# Mutating a minibinder against 8-oxo-dGTP diphosphatase

The target was 8-oxo-dGTP diphosphatase from Actinomycetes, or possibly one domain of it: MGDLLHTADADGITKHVVGAVIPNTDGKVLLLHRTADDYLGGLWELPSGGVDEGETLTQALHREVAEETGLTVTEIGTYLGHFDYRSKSGKKTRQFNFTATTTHESDAVKLTEHDAHLWADHTEQEQVSSAVQTILATWRQEGA

The starting design was a 64-residue minibinder with three helices: SREEEERVRALRAELDRLRDEFYGLGDDTEGRKALLARAARMREAAPSKEEKQIIVDFIWSLTH

The predicted pose of the binder on its target:
Amino acid sequence: MGDLLHTADADGITKHVVGAVIPNTDGKVLLLHRTADDYLGGLWELPSGGVDEGETLTQALHREVAEETGLTVTEIGTYLGHFDYRSKSGKKTRQFNFTATTTHESDAVKLTEHDAHLWADHTEQEQVSSAVQTILATWRQEGA
Amino acid sequence: SREEEERVRALRAELDRLRDEFYGLGDDTEGRKALLARAARMREAAPSKEEKQIIVDFIWSLTH
Repeated sequence: MGDLLHTADADGITKHVVGAVIPNTDGKVLLLHRTADDYLGGLWELPSGGVDEGETLTQALHREVAEETGLTVTEIGTYLGHFDYRSKSGKKTRQFNFTATTTHESDAVKLTEHDAHLWADHTEQEQVSSAVQTILATWRQEGA
Repeated sequence: SREEEERVRALRAELDRLRDEFYGLGDDTEGRKALLARAARMREAAPSKEEKQIIVDFIWSLTH
């Protein structure tokens, strides 16, 4: 965990984001749809959000999943890797992605910042960015 | 094909220009919405799955 942030700093990253791969008992993955005020529809993403000042990656993941989905993370699992992008404010950003186990009530999702959620099968997972598709492919390979 | 490679290169150059324009707009909400709408129309009109994905990734990068 600490080495990831040090490496990111050395790589010139100025914004840190965490993302969660949350499977349910059927092997589907939770995806969220961002509200229309920033986009005109059709994009899905992992539960994700920025690391606040003073937070560890683990603290941020617990907080973001609870805030965005209402689900409580009970275990953070495998680190699945990262991808880099330039945020809408222009900052060089790294998203660190982990598997996460949540409370048992998969239909208890309560959204705050997104307008829809989907427990996505493999085909539905193709509706995400190519960077997120790579993370999901890594997750599928490691779960085999 | 070389023709597809040229279209992708031209698309990436255009998206780079749009990215610079987006960051130059600052807090201009109307301009930012108009730029995202242009990108969405480019996505709809794109002739290949690869080009559509490139635009999806571009829009994603601007909204995150």

The target site included a loop bearing Y39 and L40, strands carrying R34, L43, W44, E45, F83 and Y85, a stretch from R86 to G90, and a partly helical segment from E126 to Q133. The starting design could not be placed reliably on the target.

All structures and binding effects were computed, not measured. Each candidate was made by mutating the working design, the best binder so far, and was compared with it.

## 1. F22→L

With F22→L in helix 1, the candidate ranked about level with the starting design. Leucine kept the position hydrophobic while removing its ring, but neither version had a dependable binding pose. F22 stayed.

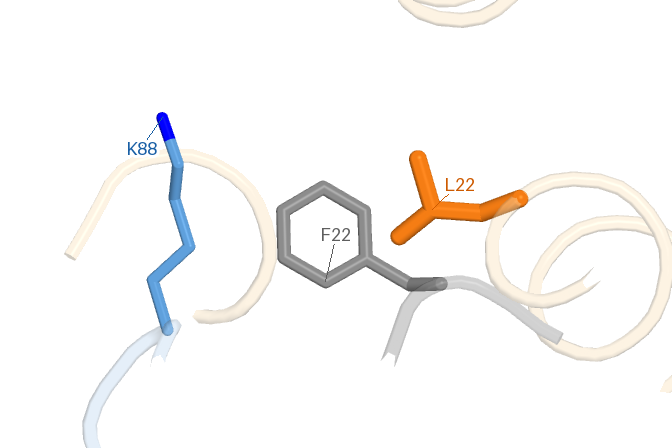
F22→L near target K88, with the old side chain gray, the new one orange and target residues blue. Throughout, dashed lines are the polar contacts of just the one model drawn; the text goes by what most predictions agree on, which may be fewer bonds.

## 2. L36→E + A40→I + D57→N

The combination L36→E + A40→I + D57→N scored below the working design and was dropped. Helix 2 gained a charge and a bulkier hydrophobic residue, while helix 3 lost a charge. With no reliable pose, contacts could not explain the decline.

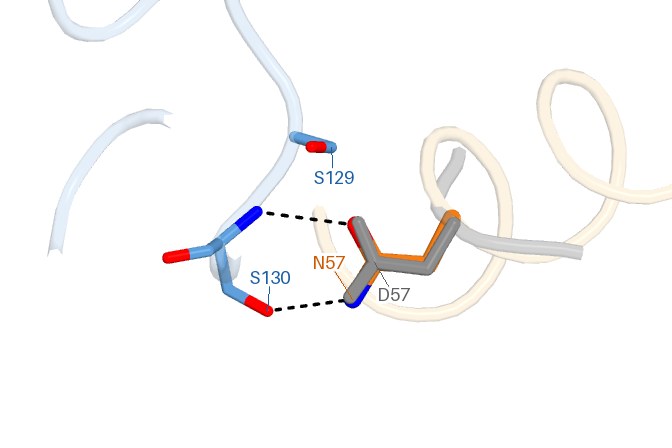
D57→N beside target S129 and S130.

## 3. F22→M

F22→M left the ranking essentially unchanged and was not kept. The flexible methionine that replaced the rigid ring in helix 1 found no consistent partner on the target.

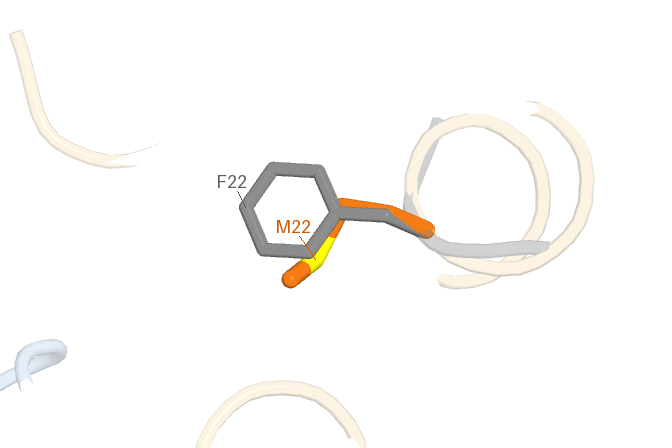
F22→M, with the old binder overlaid on the new pose and no target residue near enough to draw.

## 4. L62→Q

L62→Q in helix 3 scored on a par with the working design, so leucine remained. Exchanging a hydrophobic side chain for a polar amide left the binder's placement unresolved.

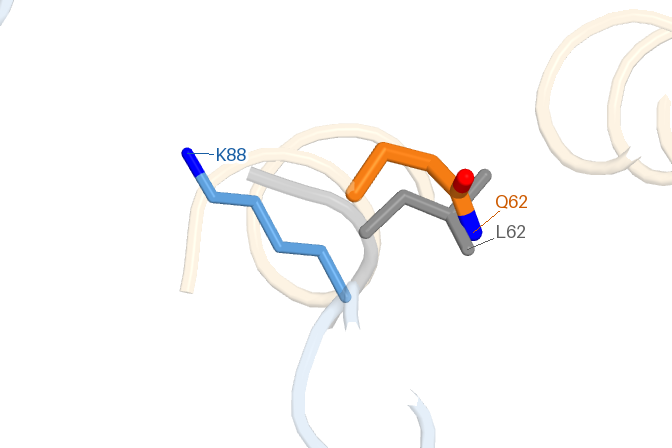
L62→Q near target K88.

## 5. H64→G

H64→G made the candidate less likely to bind, by the model, and was discarded. Glycine removed the ring from the binder's last residue and allowed more backbone freedom. Either could have mattered, but both poses were too uncertain to tell.

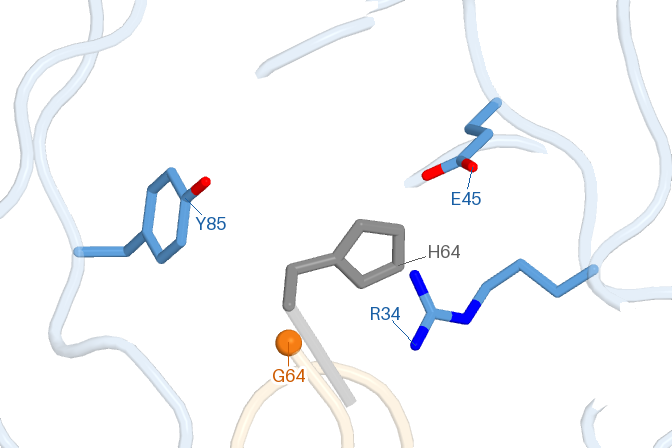
H64→G with target R34, E45 and Y85.

## 6. F22→Y

For F22→Y, the ranking hardly moved. Adding a hydroxyl to the ring produced no settled pose, and F22 was retained, having performed much like leucine, methionine and tyrosine.

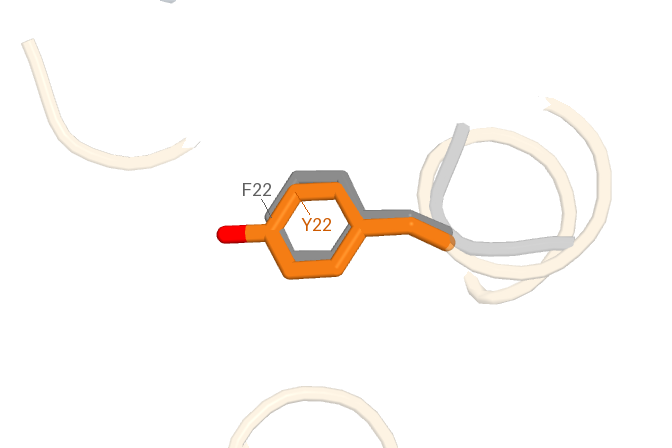
F22→Y, with the old binder overlaid on the new pose and no target residue within drawing range.

## 7. K33→I

K33→I in helix 2 was about as likely to bind as the working design, by the model. A branched hydrophobic side chain replaced a long, positive one without resolving where the binder sat. Lysine stayed.

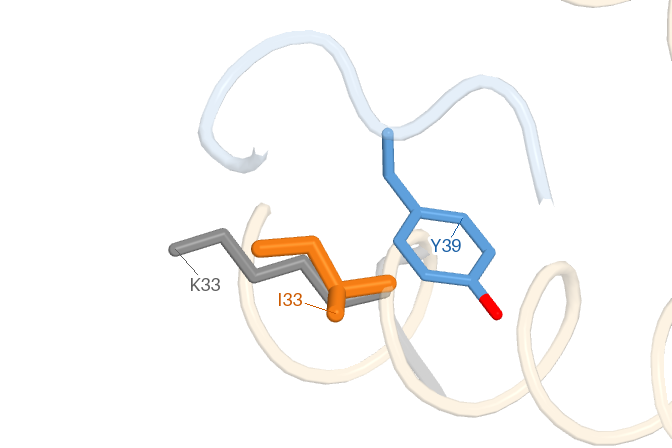
K33→I near target Y39, with the old binder overlaid on the new pose.

## 8. K33→L + V56→E + H64→Y

Together, K33→L + V56→E + H64→Y ranked worse and were set aside. They removed a positive charge from helix 2, added a negative one to helix 3 and enlarged the terminal ring. No trustworthy pose emerged to suggest which mattered.

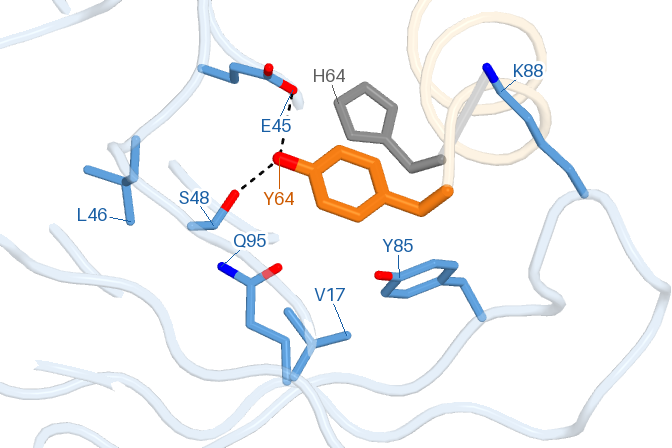
H64→Y among target residues including E45, Y85 and Q95.

## 9. R43→M + D57→Y + I59→D

R43→M + D57→Y + I59→D scored below the working design, which was still the starting sequence. Charged residues in helices 2 and 3 became more hydrophobic, while a helix 3 isoleucine became acidic. Aspartate suits helices poorly and may have contributed, but the binding geometry remained uncertain.

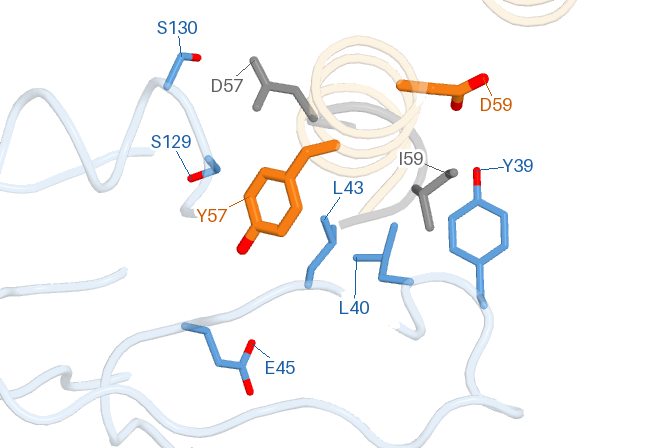
D57→Y + I59→D with target Y39, L40, L43, E45, S129 and S130.

## 10. L62→H

L62→H in helix 3 ranked far better and became the working design. The binder now had a well-defined pose, although H62 itself only grazed target K88, too little to explain the gain. Since glutamine had made no difference here, simply replacing leucine with something polar was probably not the reason.

In this pose, helix 1 lay against the target's R86 to G90 stretch and helix 2 against target Y39. Helix 3 reached target L43, F83, Y85 and S130.

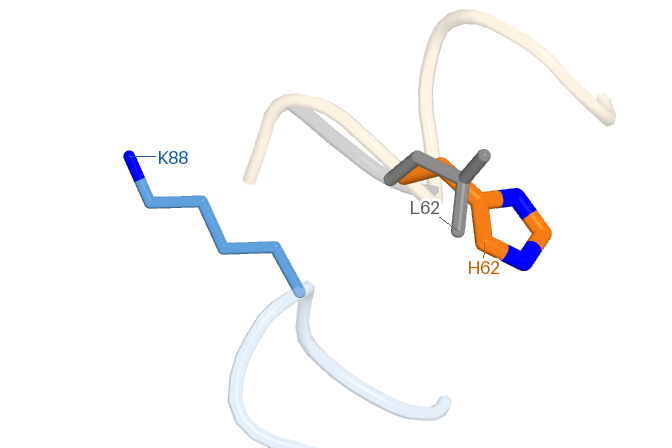
L62→H beside target K88.

## 11. R19→E + A37→F + R43→E

R19→E + A37→F + R43→E was predicted to destabilize the complex and was rejected. Binder R19 in helix 1 had brushed target R86. In helix 2, A37 had brushed target Y39, and R43 had hydrogen-bonded to the backbone of target G41.

None of the replacements held a steady contact, and packing of binder K33 on target Y39 and binder T63 on target L40 also disappeared. Glutamate cannot replace arginine as a hydrogen-bond donor, which may account for part of the loss.

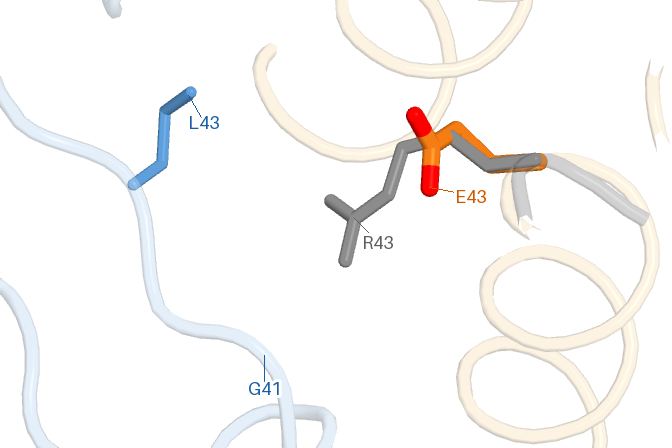
R43→E near target G41 and L43.

## 12. W60→V

The helix 3 mutation W60→V scored far below the working design. Tryptophan had rested against target F83, Y85 and S129, whereas with valine the binder could no longer be placed reliably. A small, branched side chain probably could not cover this largely aromatic patch as the broad indole did. W60 stayed.

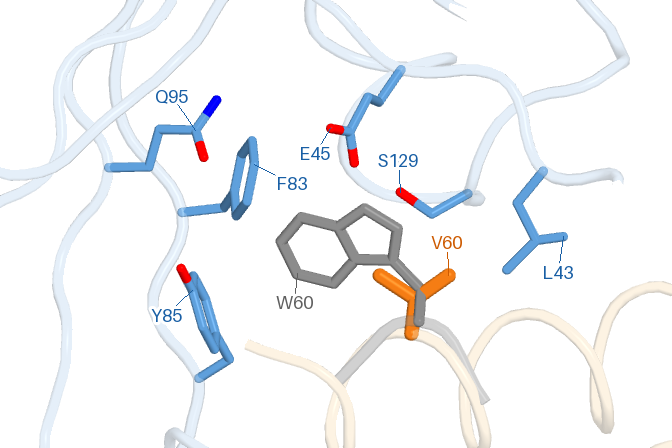
W60→V among target residues including F83, Y85 and S129.

## 13. Y23→F + D57→K + T63→S

With Y23→F + D57→K + T63→S, the candidate was far less likely to bind, by the model, and was dropped. Binder Y23 in helix 1 had packed against target R86, K88 and G90 and hydrogen-bonded to the S87 backbone. In helix 3, D57 had hydrogen-bonded to the backbone and side chain of target S130, and T63 had leaned on target L40.

The defined pose was lost. Removing the tyrosine hydroxyl, replacing an acceptor with a positive amine or trimming threonine's methyl group could each have contributed.

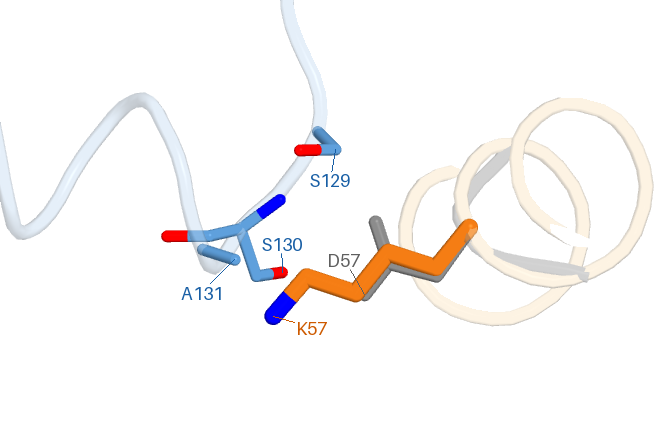
D57→K near target S129, S130 and A131, with the candidate overlaid on the earlier pose.

## 14. F22→E + Y23→D + K49→R

F22→E + Y23→D + K49→R ranked far worse and was not kept. The rings of binder F22 and Y23 had both lain against target K88, while K49 in helix 3 formed a salt bridge with target E126.

Acids might seem suited to the target's R86 and K88, yet the candidate had no dependable pose. Those long side chains also offer hydrocarbon surface, which rings may use better, although the mutations were not tested separately.

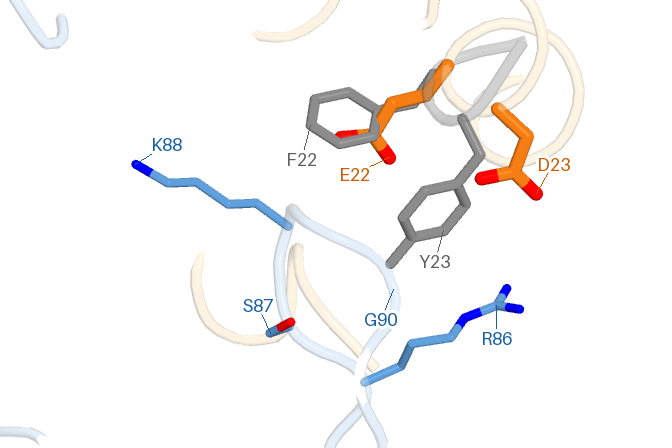
F22→E + Y23→D with target R86, S87, K88 and G90, the candidate overlaid on the earlier pose.

## 15. T63→R

T63→R, at the end of helix 3, was predicted to destabilize the complex. Arginine gave up threonine's packing on target L40 and formed a salt bridge with target D38, but it also approached the positive target R34. Binder H64 stopped packing against that arginine, and binder K33 against target Y39. Repulsion and lost packing plausibly outweighed the new salt bridge, and T63 was retained.

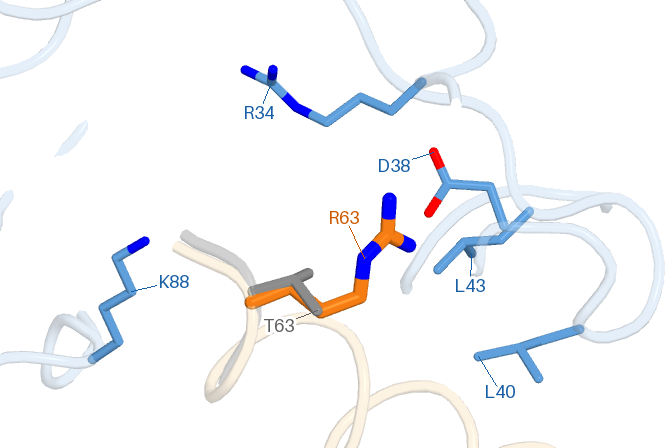
T63→R among target residues including R34, D38 and L40.

## 16. R19→Y + L36→I + H64→Q

The candidate carrying R19→Y + L36→I + H64→Q scored far below the working design and was discarded. Binder Y19 gained a hydrogen bond to target R86, and I36 in helix 2 preserved leucine's packing on target Y39.

Binder H64 had hydrogen-bonded to target R34 and E45 and packed against both and Y85, but glutamine kept only the Y85 contact. Neighboring binder T63 gained a backbone hydrogen bond to target R34 while leaving target L40. Losing the histidine's network was a plausible cause, consistent with H64→G, though not isolated here.

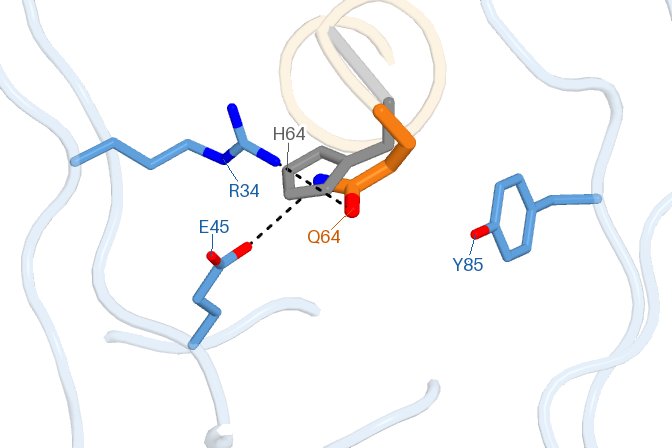
H64→Q with target R34, E45 and Y85.

## 17. R32→Q + V56→H + T63→E

By the model, R32→Q + V56→H + T63→E made binding far less likely, so the working design stood. R32 in helix 2 had hydrogen-bonded to the backbone of target K88, while V56 and T63 in helix 3 had rested on target L43 and L40, respectively. No reliable pose survived. Glutamine's shorter reach, or the new imidazole and carboxylate beside hydrophobic leucines, may have been responsible.

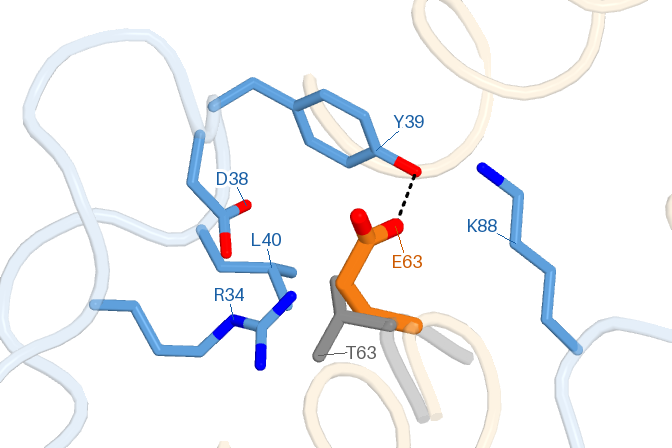
T63→E with target R34, D38, Y39, L40 and K88.

## 18. R19→S + V56→Y + S61→A

R19→S + V56→Y + S61→A was predicted to stabilize the complex, and all three mutations joined the working design. Where binder V56 had contacted only target L43, tyrosine packed against target L40, L43, V128 and S129 and hydrogen-bonded to the backbones of W44 and Q127. Also in helix 3, A61 settled against target Y85, whereas serine had only skimmed Y85 through K88. Binder S19 made no steady contact.

Elsewhere, binder Y23 gained a hydrogen bond to the target R86 backbone, and binder D57 gained packing on target S129. Binder K33 and T63 lost their packing on target Y39 and L40, respectively, and binder H64 lost its hydrogen bond to target R34.

Tyrosine's ring and hydroxyl seemed well matched to a hydrophobic recess edged by backbone groups. Alanine also favors helices, however, and no single mutation could be credited.

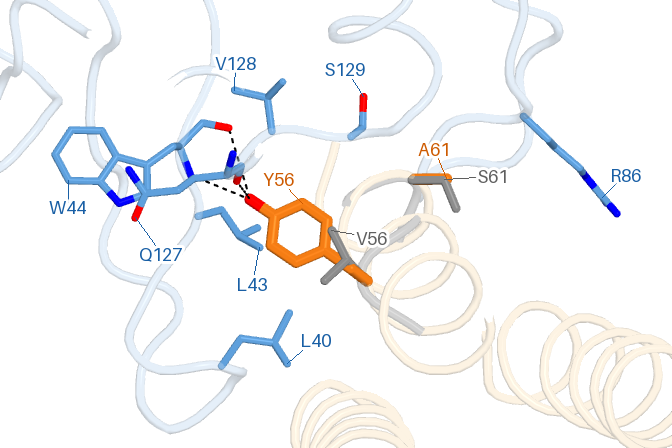
V56→Y + S61→A with target L40, L43, W44, R86, Q127, V128 and S129.

## 19. W60→V

In the updated working design, W60→V ranked worse and was not adopted. Tryptophan had hydrogen-bonded to target E45 and packed against target F83 and Y85, whereas valine reached only target L43. Binder T63 also picked up that leucine, but binder H64 lost its packing on target E45. Unlike candidate 12, this one kept a defined pose, perhaps because the mutations from candidate 18 supported the interface.

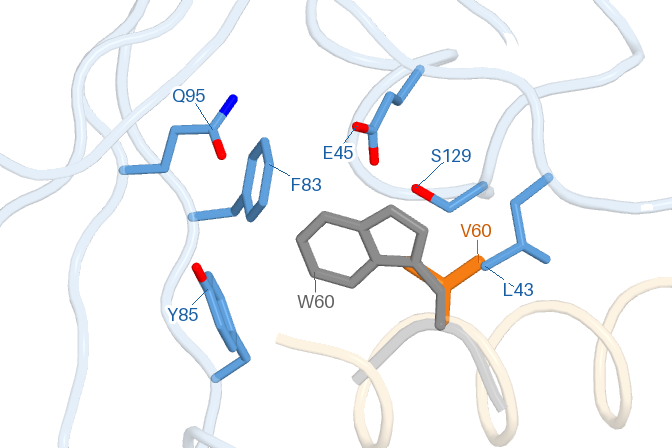
W60→V among target residues including L43, E45, F83 and Y85.

## The final design and what the target favored

Candidate 18 was the best overall, carrying R19→S + V56→Y + S61→A + L62→H. It ranked far better than the start and had a confidently predicted interface.

Its sequence was: SREEEERVRALRAELDRLSDEFYGLGDDTEGRKALLARAARMREAAPSKEEKQIIYDFIWAHTH

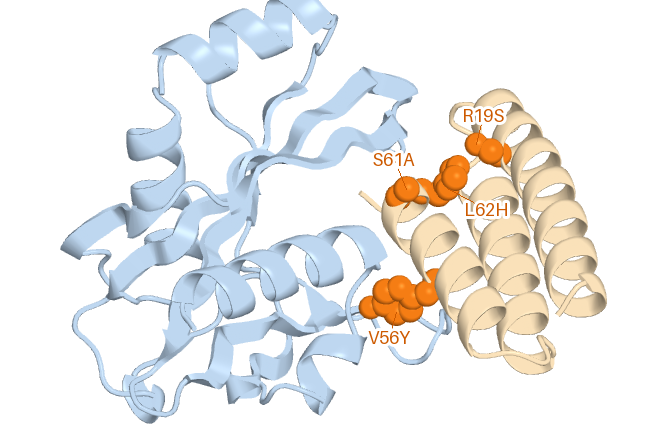
The final complex, with the target pale blue, the binder pale orange and side chains that differ from the start as orange spheres.

The predictions favored an interface centered on helix 3, with large aromatic residues that could also hydrogen-bond: Y56 between target L43 and V128, and W60 against target F83, Y85 and E45. Around them, small A61 met target Y85, and hydrophobic I59 met target Y39 and L40. Polar residues completed this face, with D57 bonding to target S130, Q53 to target V128 and Q133, and K49 to target E126. Histidine was favored at binder position 64, beside target E45, and strongly at position 62, for reasons its contacts did not reveal.

The other helices supplied flanking contacts. Aromatic F22 and Y23 and the hydrogen-bond donor R32 held the region around target K88, while L36 and A40 gave target Y39 a nonpolar surface and R43 lay against target L40.

The predictions disfavored shrinking binder W60 to valine, removing the H64 side chain and placing arginine at position 63 near target R34. On the weaker evidence of combined mutations, they also argued against acids at binder positions 22 and 23 and against giving up the D57 carboxylate.